# Binder variants against a Desulfovibrionaceae HEAT repeat protein

The target was the PBS lyase HEAT domain protein repeat-containing protein from Desulfovibrionaceae.

Target sequence: MAKFRALKTRIRCLLADDGWEGNLDQITALPPAEVVGPLLSFLLSGGEMKWRAVTALGIAVSRMADEGMEDARVFMRRLLWHMNEESGNIGWGIAEAMGEIMACHARLAAEYDRMLVSYVRETGDDDNFLDHPPLRRGVYWGIGRLAQAEPARMRLAVPALVRALDDEDGEGRGLAAWALGNLAEHCTPDEISQAWARLLSLQGDASSVELFEDRRLLCTTAGALAGQALVRLDAVS

Starting minibinder sequence: MKKRNSRFKRDFEKLLRLYEKYLESGGSEELADELEEQIALAYAPSLYDYMLFPDYYKDPEDRKRFDFIKELIKELE

The two are predicted to dock like this:
């Protein structure tokens, strides 16, 4: 079996295993430049496999950056290419991968944090706002994940997340609520007041949300996530 | 008002040149690997989105390219 396909099969088996977390070291010990292609291909799988691939990408690209930042920047620009296209290149799982990579590597977070937030910031003409709701969900998740690692850095996302509580997409509203809760200590009193009213109205929102958190994929609702965010905002008020 | 995506077209032309070499080789395993790697790096995330939301992809030339890539993946299996 040739090199790429053999490696892809090996990585798929390691990630499909119920002990996949214990297998991450085997994947990330391989040369990062060799594993990122197979991992990107697993975003096609959706579900658990997509999220396991996102986790592995975070570690692999962080190691790539430690070995040579420019190689990691080249890979990040490939991810931006997948995000920055009208019809042909907007990619499933890419915003999630960006968020995870940045959560694993602070220098990459510093270089790309504003770009990630730009995909859910409406500023008018020529903004980067993603019109396709399934991709916006990935951005809300990526922001929330990065906020767990670097909450002070992700303060810049708070205004966009407050507005996102009115997103047309129910799963997006739930993920925005979750992400905003991760930034509770960095909201101004005015932001808390605006978010509070919206979160109260969302508590009855039955929209289904799949949330990947702490390496587990959970099924919940936008209303449950809004309730959790209210608890976190109340704790800092 | 966004510019047309010339990177998608250039990556597809590169993919076609690799495929031509693959056919000329009689199905070289090394060229099959290069094809799969190029697909993974350039197209896999977008292909999944196309498969779920084909109506979002309005350019008929992009649709033809994605359909070709889908068939190529089956051939390389």

All structures and changes in binding were computed, and none was checked by experiment.

## 1. E37D

Binder E37, in helix 2, lay against target F4 and was shortened to aspartate. The mutation was predicted to destabilize the complex, so the starting sequence remained the working design. No reliable binding geometry emerged, leaving it only a possibility that aspartate was too short to reach F4.

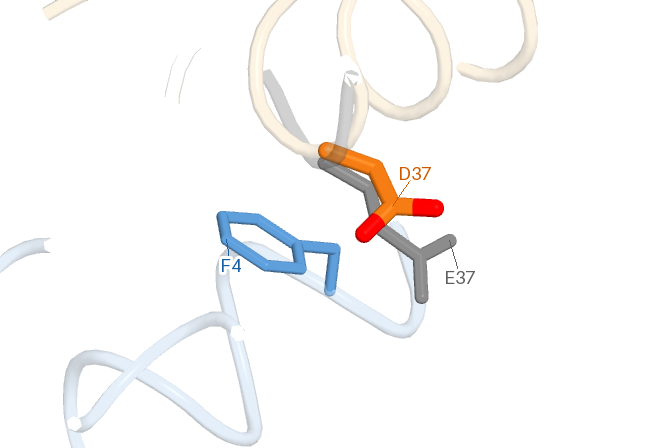
E37D beside target F4, with the old side chain in gray, the new one in orange and the target in blue. Each close-up shows one of several predicted models, with close polar atoms joined by dashes; the text follows the consensus of the predictions, so the two can differ.

## 2. Y56F

Binder loop residue Y56, which rested on target H132, lost its hydroxyl group. Predicted stability was essentially unchanged, and tyrosine was retained. F56 touched target I90 as well as H132, suggesting that the ring could maintain this contact without the hydroxyl.

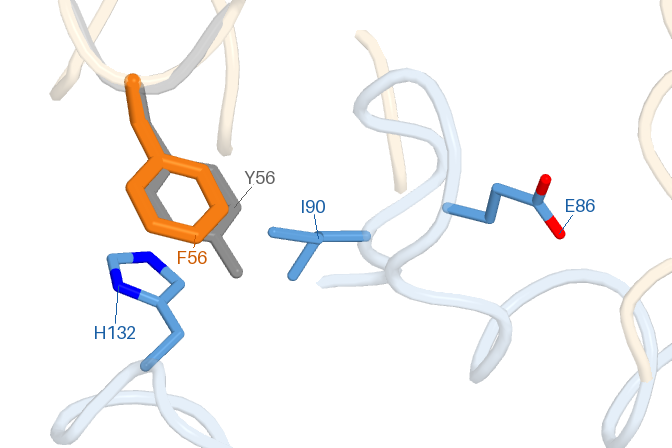
Y56F with target E86, I90 and H132.

## 3. D33W

Tryptophan replaced binder D33 in helix 2. The aspartate had contacted target A2, K3 and F4, hydrogen-bonded to the backbone of K3, F4 and R5, and formed a salt bridge with R5. This variant was predicted to destabilize the complex and was dropped. It could not be placed with confidence, plausibly because tryptophan can neither accept those hydrogen bonds nor balance the arginine's charge.

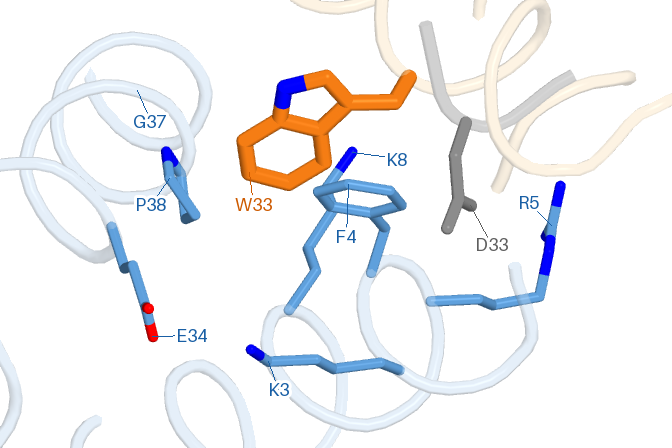
D33W with target K3, F4, R5, K8 and nearby residues.

## 4. Y48K

Binder Y48, lying against target L44 and W92 from helix 2, became lysine. The change was predicted to stabilize the complex and entered the working design. K48 kept both contacts and added a hydrogen bond to the L44 backbone. Its long hydrocarbon stem probably preserved the packing while delivering an amine to the backbone carbonyl.

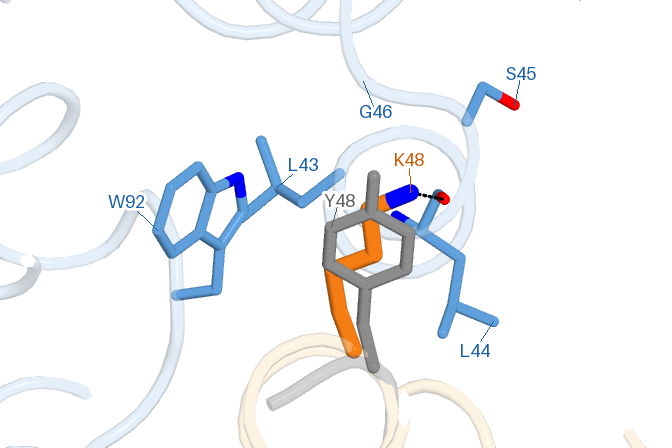
Y48K with target L43, L44, S45, G46 and W92.

## 5. Y56H

Histidine took the place of Y56, the binder loop residue against target H132. Predicted to destabilize the complex, it was not kept. H56 still touched H132, but binder D49 switched its hydrogen bond from target H132 to W92, and binder F53 left target P134, although other contacts formed farther away. Since phenylalanine was tolerated, the site may prefer a larger, less polar ring.

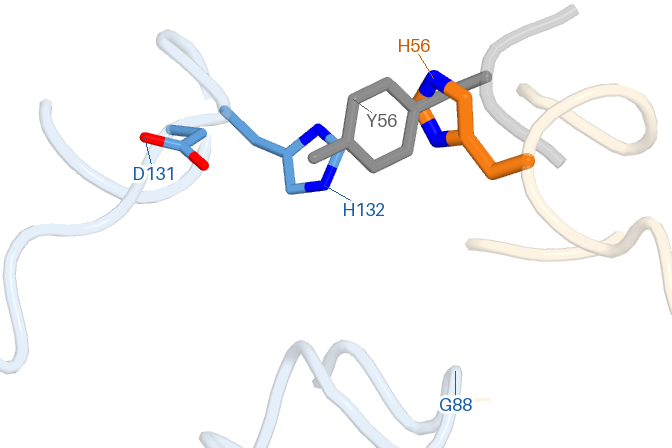
Y56H with target G88, D131 and H132.

## 6. K48V

Binder K48, which contacted target L44 and W92 and bonded to the L44 backbone, was changed to valine. This was predicted to destabilize the complex, and lysine stayed. V48 touched both residues but made no hydrogen bond. Tyrosine had also lacked that bond, supporting it as the likely source of lysine's advantage.

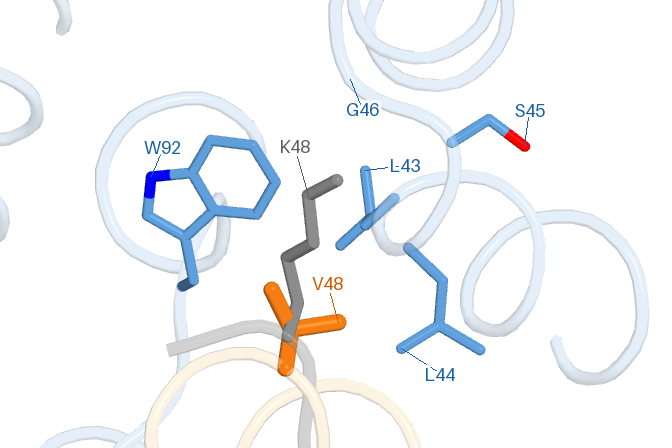
K48V with target L43 through G46 and W92.

## 7. L41A

In binder helix 2, L41 was trimmed to alanine. It had packed against target G37 and R78, with its backbone hydrogen-bonded to R78 and H82. The truncation was predicted to destabilize the complex and was set aside. Only the bond to H82 survived, so leucine's bulk may both fill space and hold R78 in position.

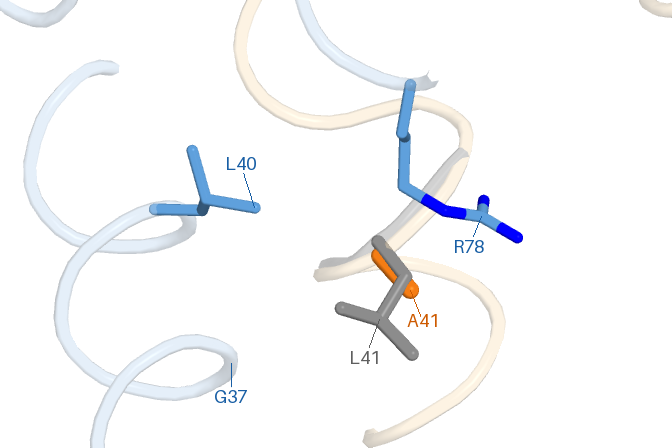
L41A with target G37, L40 and R78.

## 8. L47E

Binder L47, in helix 2, only grazed target L44 before its replacement by glutamate. The variant was predicted to destabilize the complex and was discarded. E47 found no lasting partner, and the binder shifted. Despite new contacts elsewhere, binder L41 lost target G37, and binder P45 lost target H82 and G91. The charge may thus have acted indirectly, by disturbing how the helix sat.

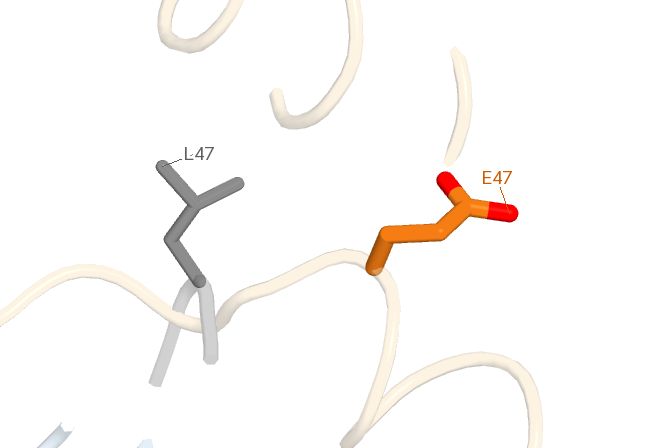
L47E, with the previous binder superimposed on the new pose and no target residue near enough to draw.

## 9. Y57S

Serine replaced binder loop residue Y57, which had leaned on target G88. The mutation was predicted to destabilize the complex, leaving the working design as it was. S57 made no persistent target contact. Binder A44 gained contact with target S41 and binder D49 bonded to the target I90 backbone, but these apparently did not make up for the missing ring.

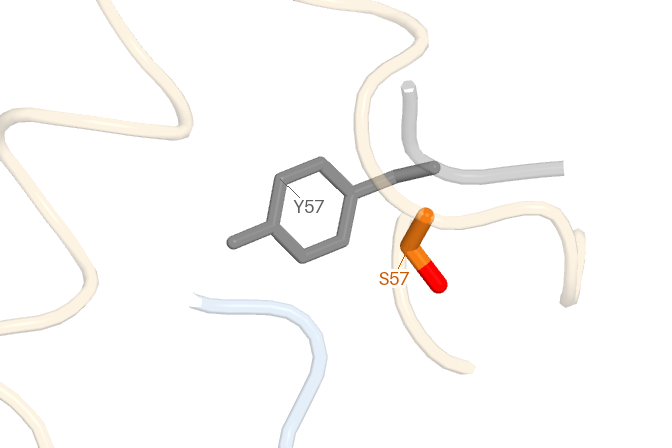
Y57S, with the previous binder overlaid on the new pose and no target residue within drawing range.

## 10. A42N

Binder A42, a helix 2 residue in faint contact with target R78 and H82, became asparagine. This was predicted to stabilize the complex and was carried forward alongside Y48K. N42 hydrogen-bonded to R78 and met target W81, while binder A44 gained contact with target S41. The amide probably supplied an acceptor for arginine that alanine's methyl group could not.

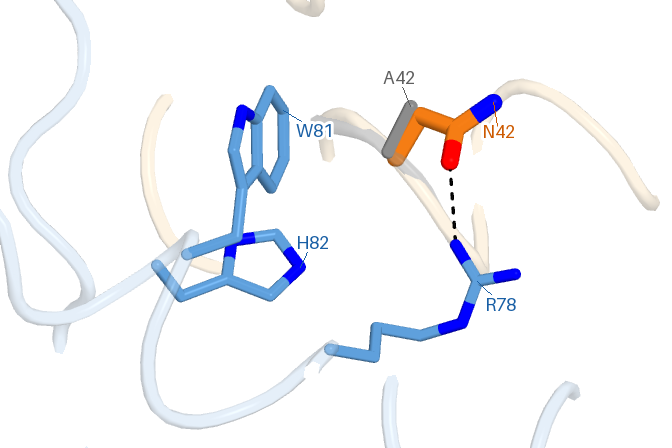
A42N with target R78, W81 and H82.

## 11. A40F

Phenylalanine was introduced at binder A40, where helix 2 met target F4 and S41. It was predicted to destabilize the complex severely and was rejected. F40 kept both partners and reached target K8 and L44, while binder A44 exchanged S41 for L44. The added contacts did not explain the loss, though a ring may have crowded a closely fitting surface.

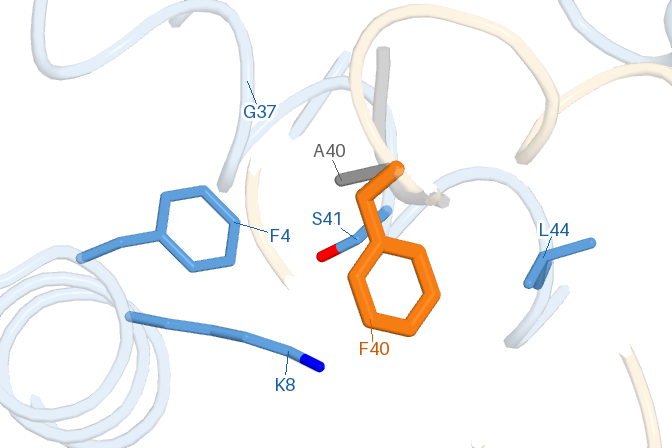
A40F with target F4, K8, G37, S41 and L44.

## 12. E37F

Binder E37, still against target F4, was mutated to phenylalanine. A large destabilization of the complex was predicted, and glutamate remained. The variant had no dependable bound arrangement from which to read contacts. As both a shorter acid and an aromatic ring fared poorly, the position may need glutamate's combination of reach and charge.

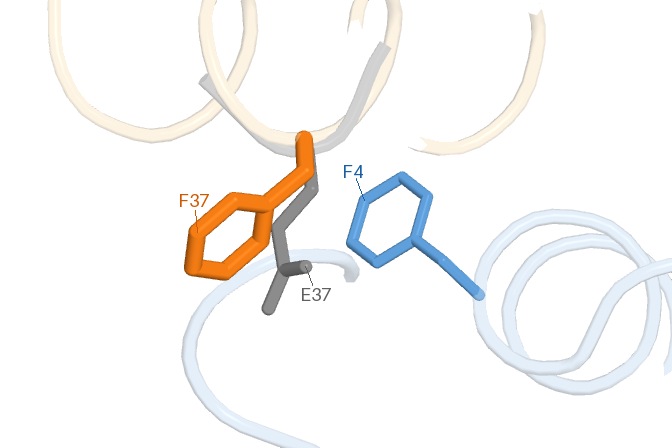
E37F beside target F4.

## 13. A32V

Binder A32, which just brushed target R5 from helix 2, was enlarged to valine. The complex was predicted to be about as stable as before, so the mutation was not adopted. V32 packed against R5, and binder R4 met target N84, but binder D33 lost its own packing on R5. Gains and losses may have cancelled.

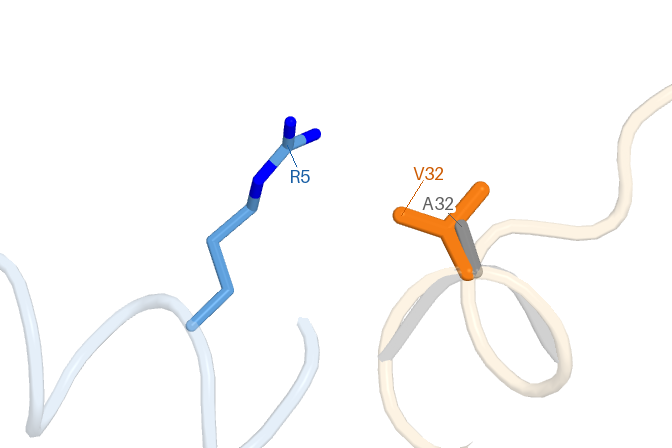
A32V beside target R5.

## 14. D49S

Serine replaced binder D49, a helix 2 residue that touched target I90 and hydrogen-bonded to target H132. Predicted to stabilize the complex greatly, it joined Y48K and A42N in the working design. S49 bonded to the backbone of target I90 and W92. Elsewhere, binder A44 gained target L44 and binder L41 lost target G37. A small hydroxyl probably suited this target loop because it can both donate and accept hydrogen bonds without the cost of burying a charge.

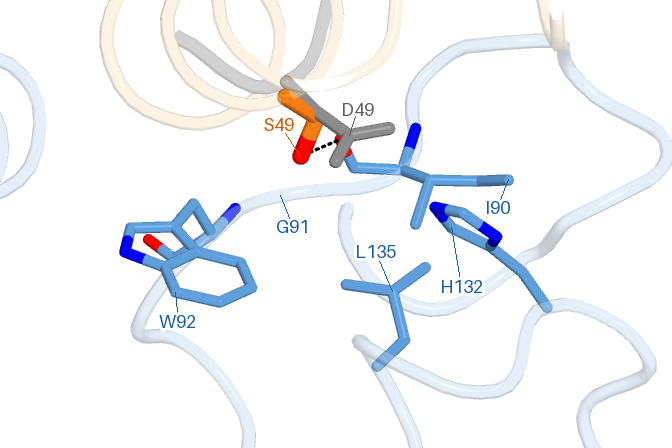
D49S with target I90, G91, W92, H132 and L135.

## 15. S46W

Binder S46, in helix 2, touched and hydrogen-bonded to target N89 and was exchanged for tryptophan. Little change in stability was predicted, and serine was kept. W46 spread across target W81, H82, E85, N89 and I90 and bonded to the H82 backbone. Among other rearrangements, binder F8 lost N89 and binder A44 lost target L44. Those losses, with that of serine's hydrogen bond, may have offset the broader packing.

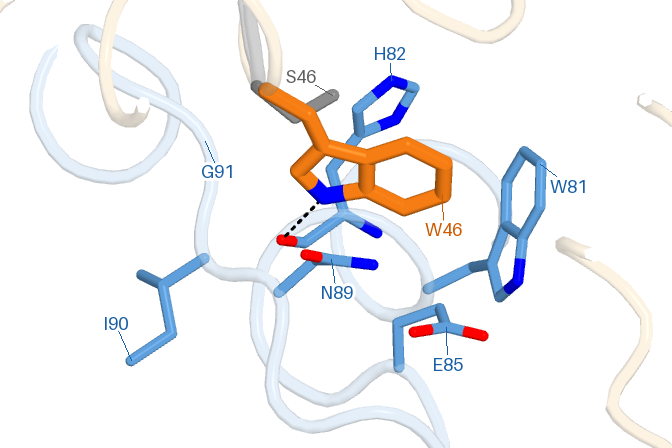
S46W with target W81, H82, E85, N89, I90 and G91.

## 16. A44Q

Binder A44, seated against target S41 and L44 in helix 2, became glutamine. The mutation was predicted to destabilize the complex strongly and was not retained. Q44 kept the same partners, but binder A40, P45 and L47 parted from target S41, L43 and L44, respectively, even as binder L41 regained target G37. The longer side chain probably wedged this part of the helix away from the target.

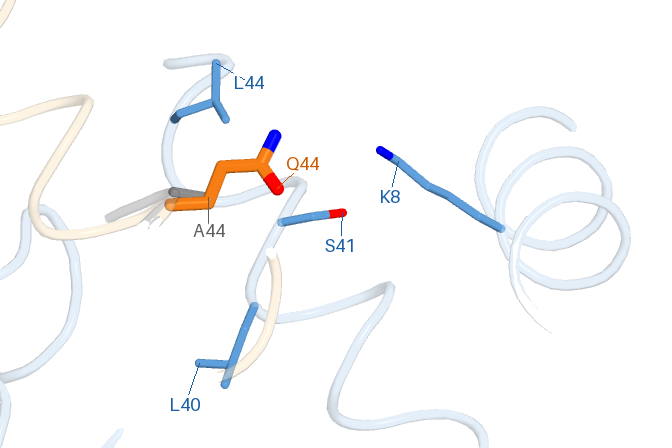
A44Q with target K8, L40, S41 and L44.

## 17. A32L

Leucine replaced binder A32, which had only marginal contact with target R5. The predicted effect was roughly neutral, and alanine stayed. L32 lay against R5, but R5 lost its packing with binder D33 and its hydrogen bond to the backbone of binder L76. Like valine, leucine appeared merely to redistribute contacts around the arginine.

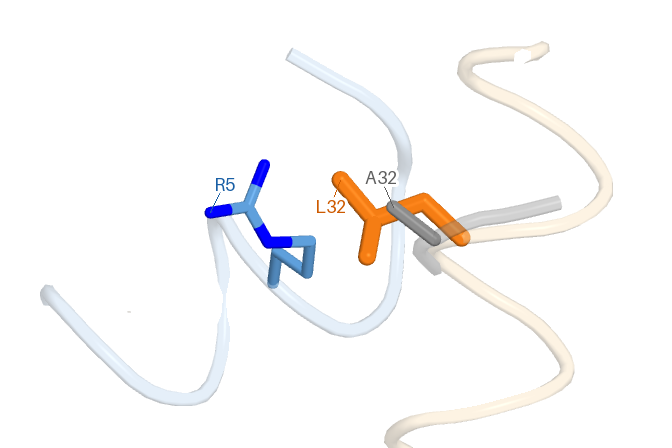
A32L beside target R5.

## Final design and interface preferences

The best design of the series carried A42N, Y48K and D49S, which together were predicted to stabilize the complex greatly relative to the start.

Final sequence: MKKRNSRFKRDFEKLLRLYEKYLESGGSEELADELEEQIALNYAPSLKSYMLFPDYYKDPEDRKRFDFIKELIKELE

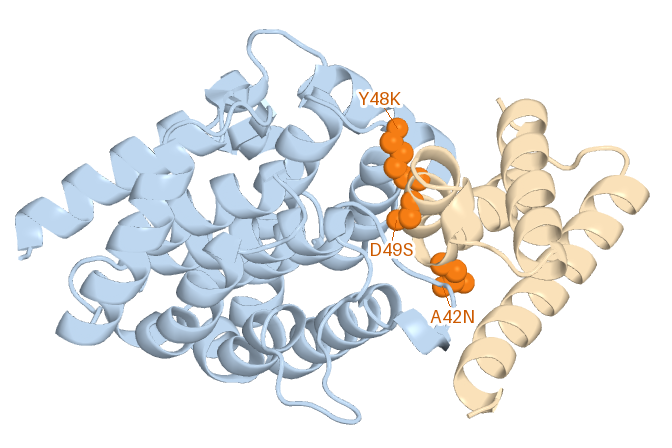
The final complex, with the target in pale blue, the binder in pale orange and the side chains of N42, K48 and S49 as orange spheres.

The predictions favored an interface carried mainly by binder helix 2. Near the target's K3, F4, R5 and K8, they favored acidic residues: D33 to accept backbone hydrogen bonds and E37 to lie against F4. Binder E29, E30 and E36 added salt bridges but were not varied. In the middle of the interface, the models preferred small side chains at binder positions 40 and 44 and leucines at 41 and 47, flanking P45, which was not varied and nestled against target L43, H82, G91 and I94.

Each predicted gain placed a polar group at a specific partner: an amide at binder position 42 for target R78, a long amine-bearing chain at 48 for the target L44 backbone, and a small hydroxyl at 49 for the backbone of target I90 and W92. In the following binder loop, tyrosine or phenylalanine suited position 56, and tyrosine was preferred to serine at 57.

The predictions most strongly disfavored bulk at binder positions 40 and 44 and phenylalanine at 37. They also argued against shortening E37, L41 or K48, putting tryptophan at 33 or histidine at 56, and placing an acid at 47. Larger side chains at 32 and 46 touched more of the target without improving predicted binding.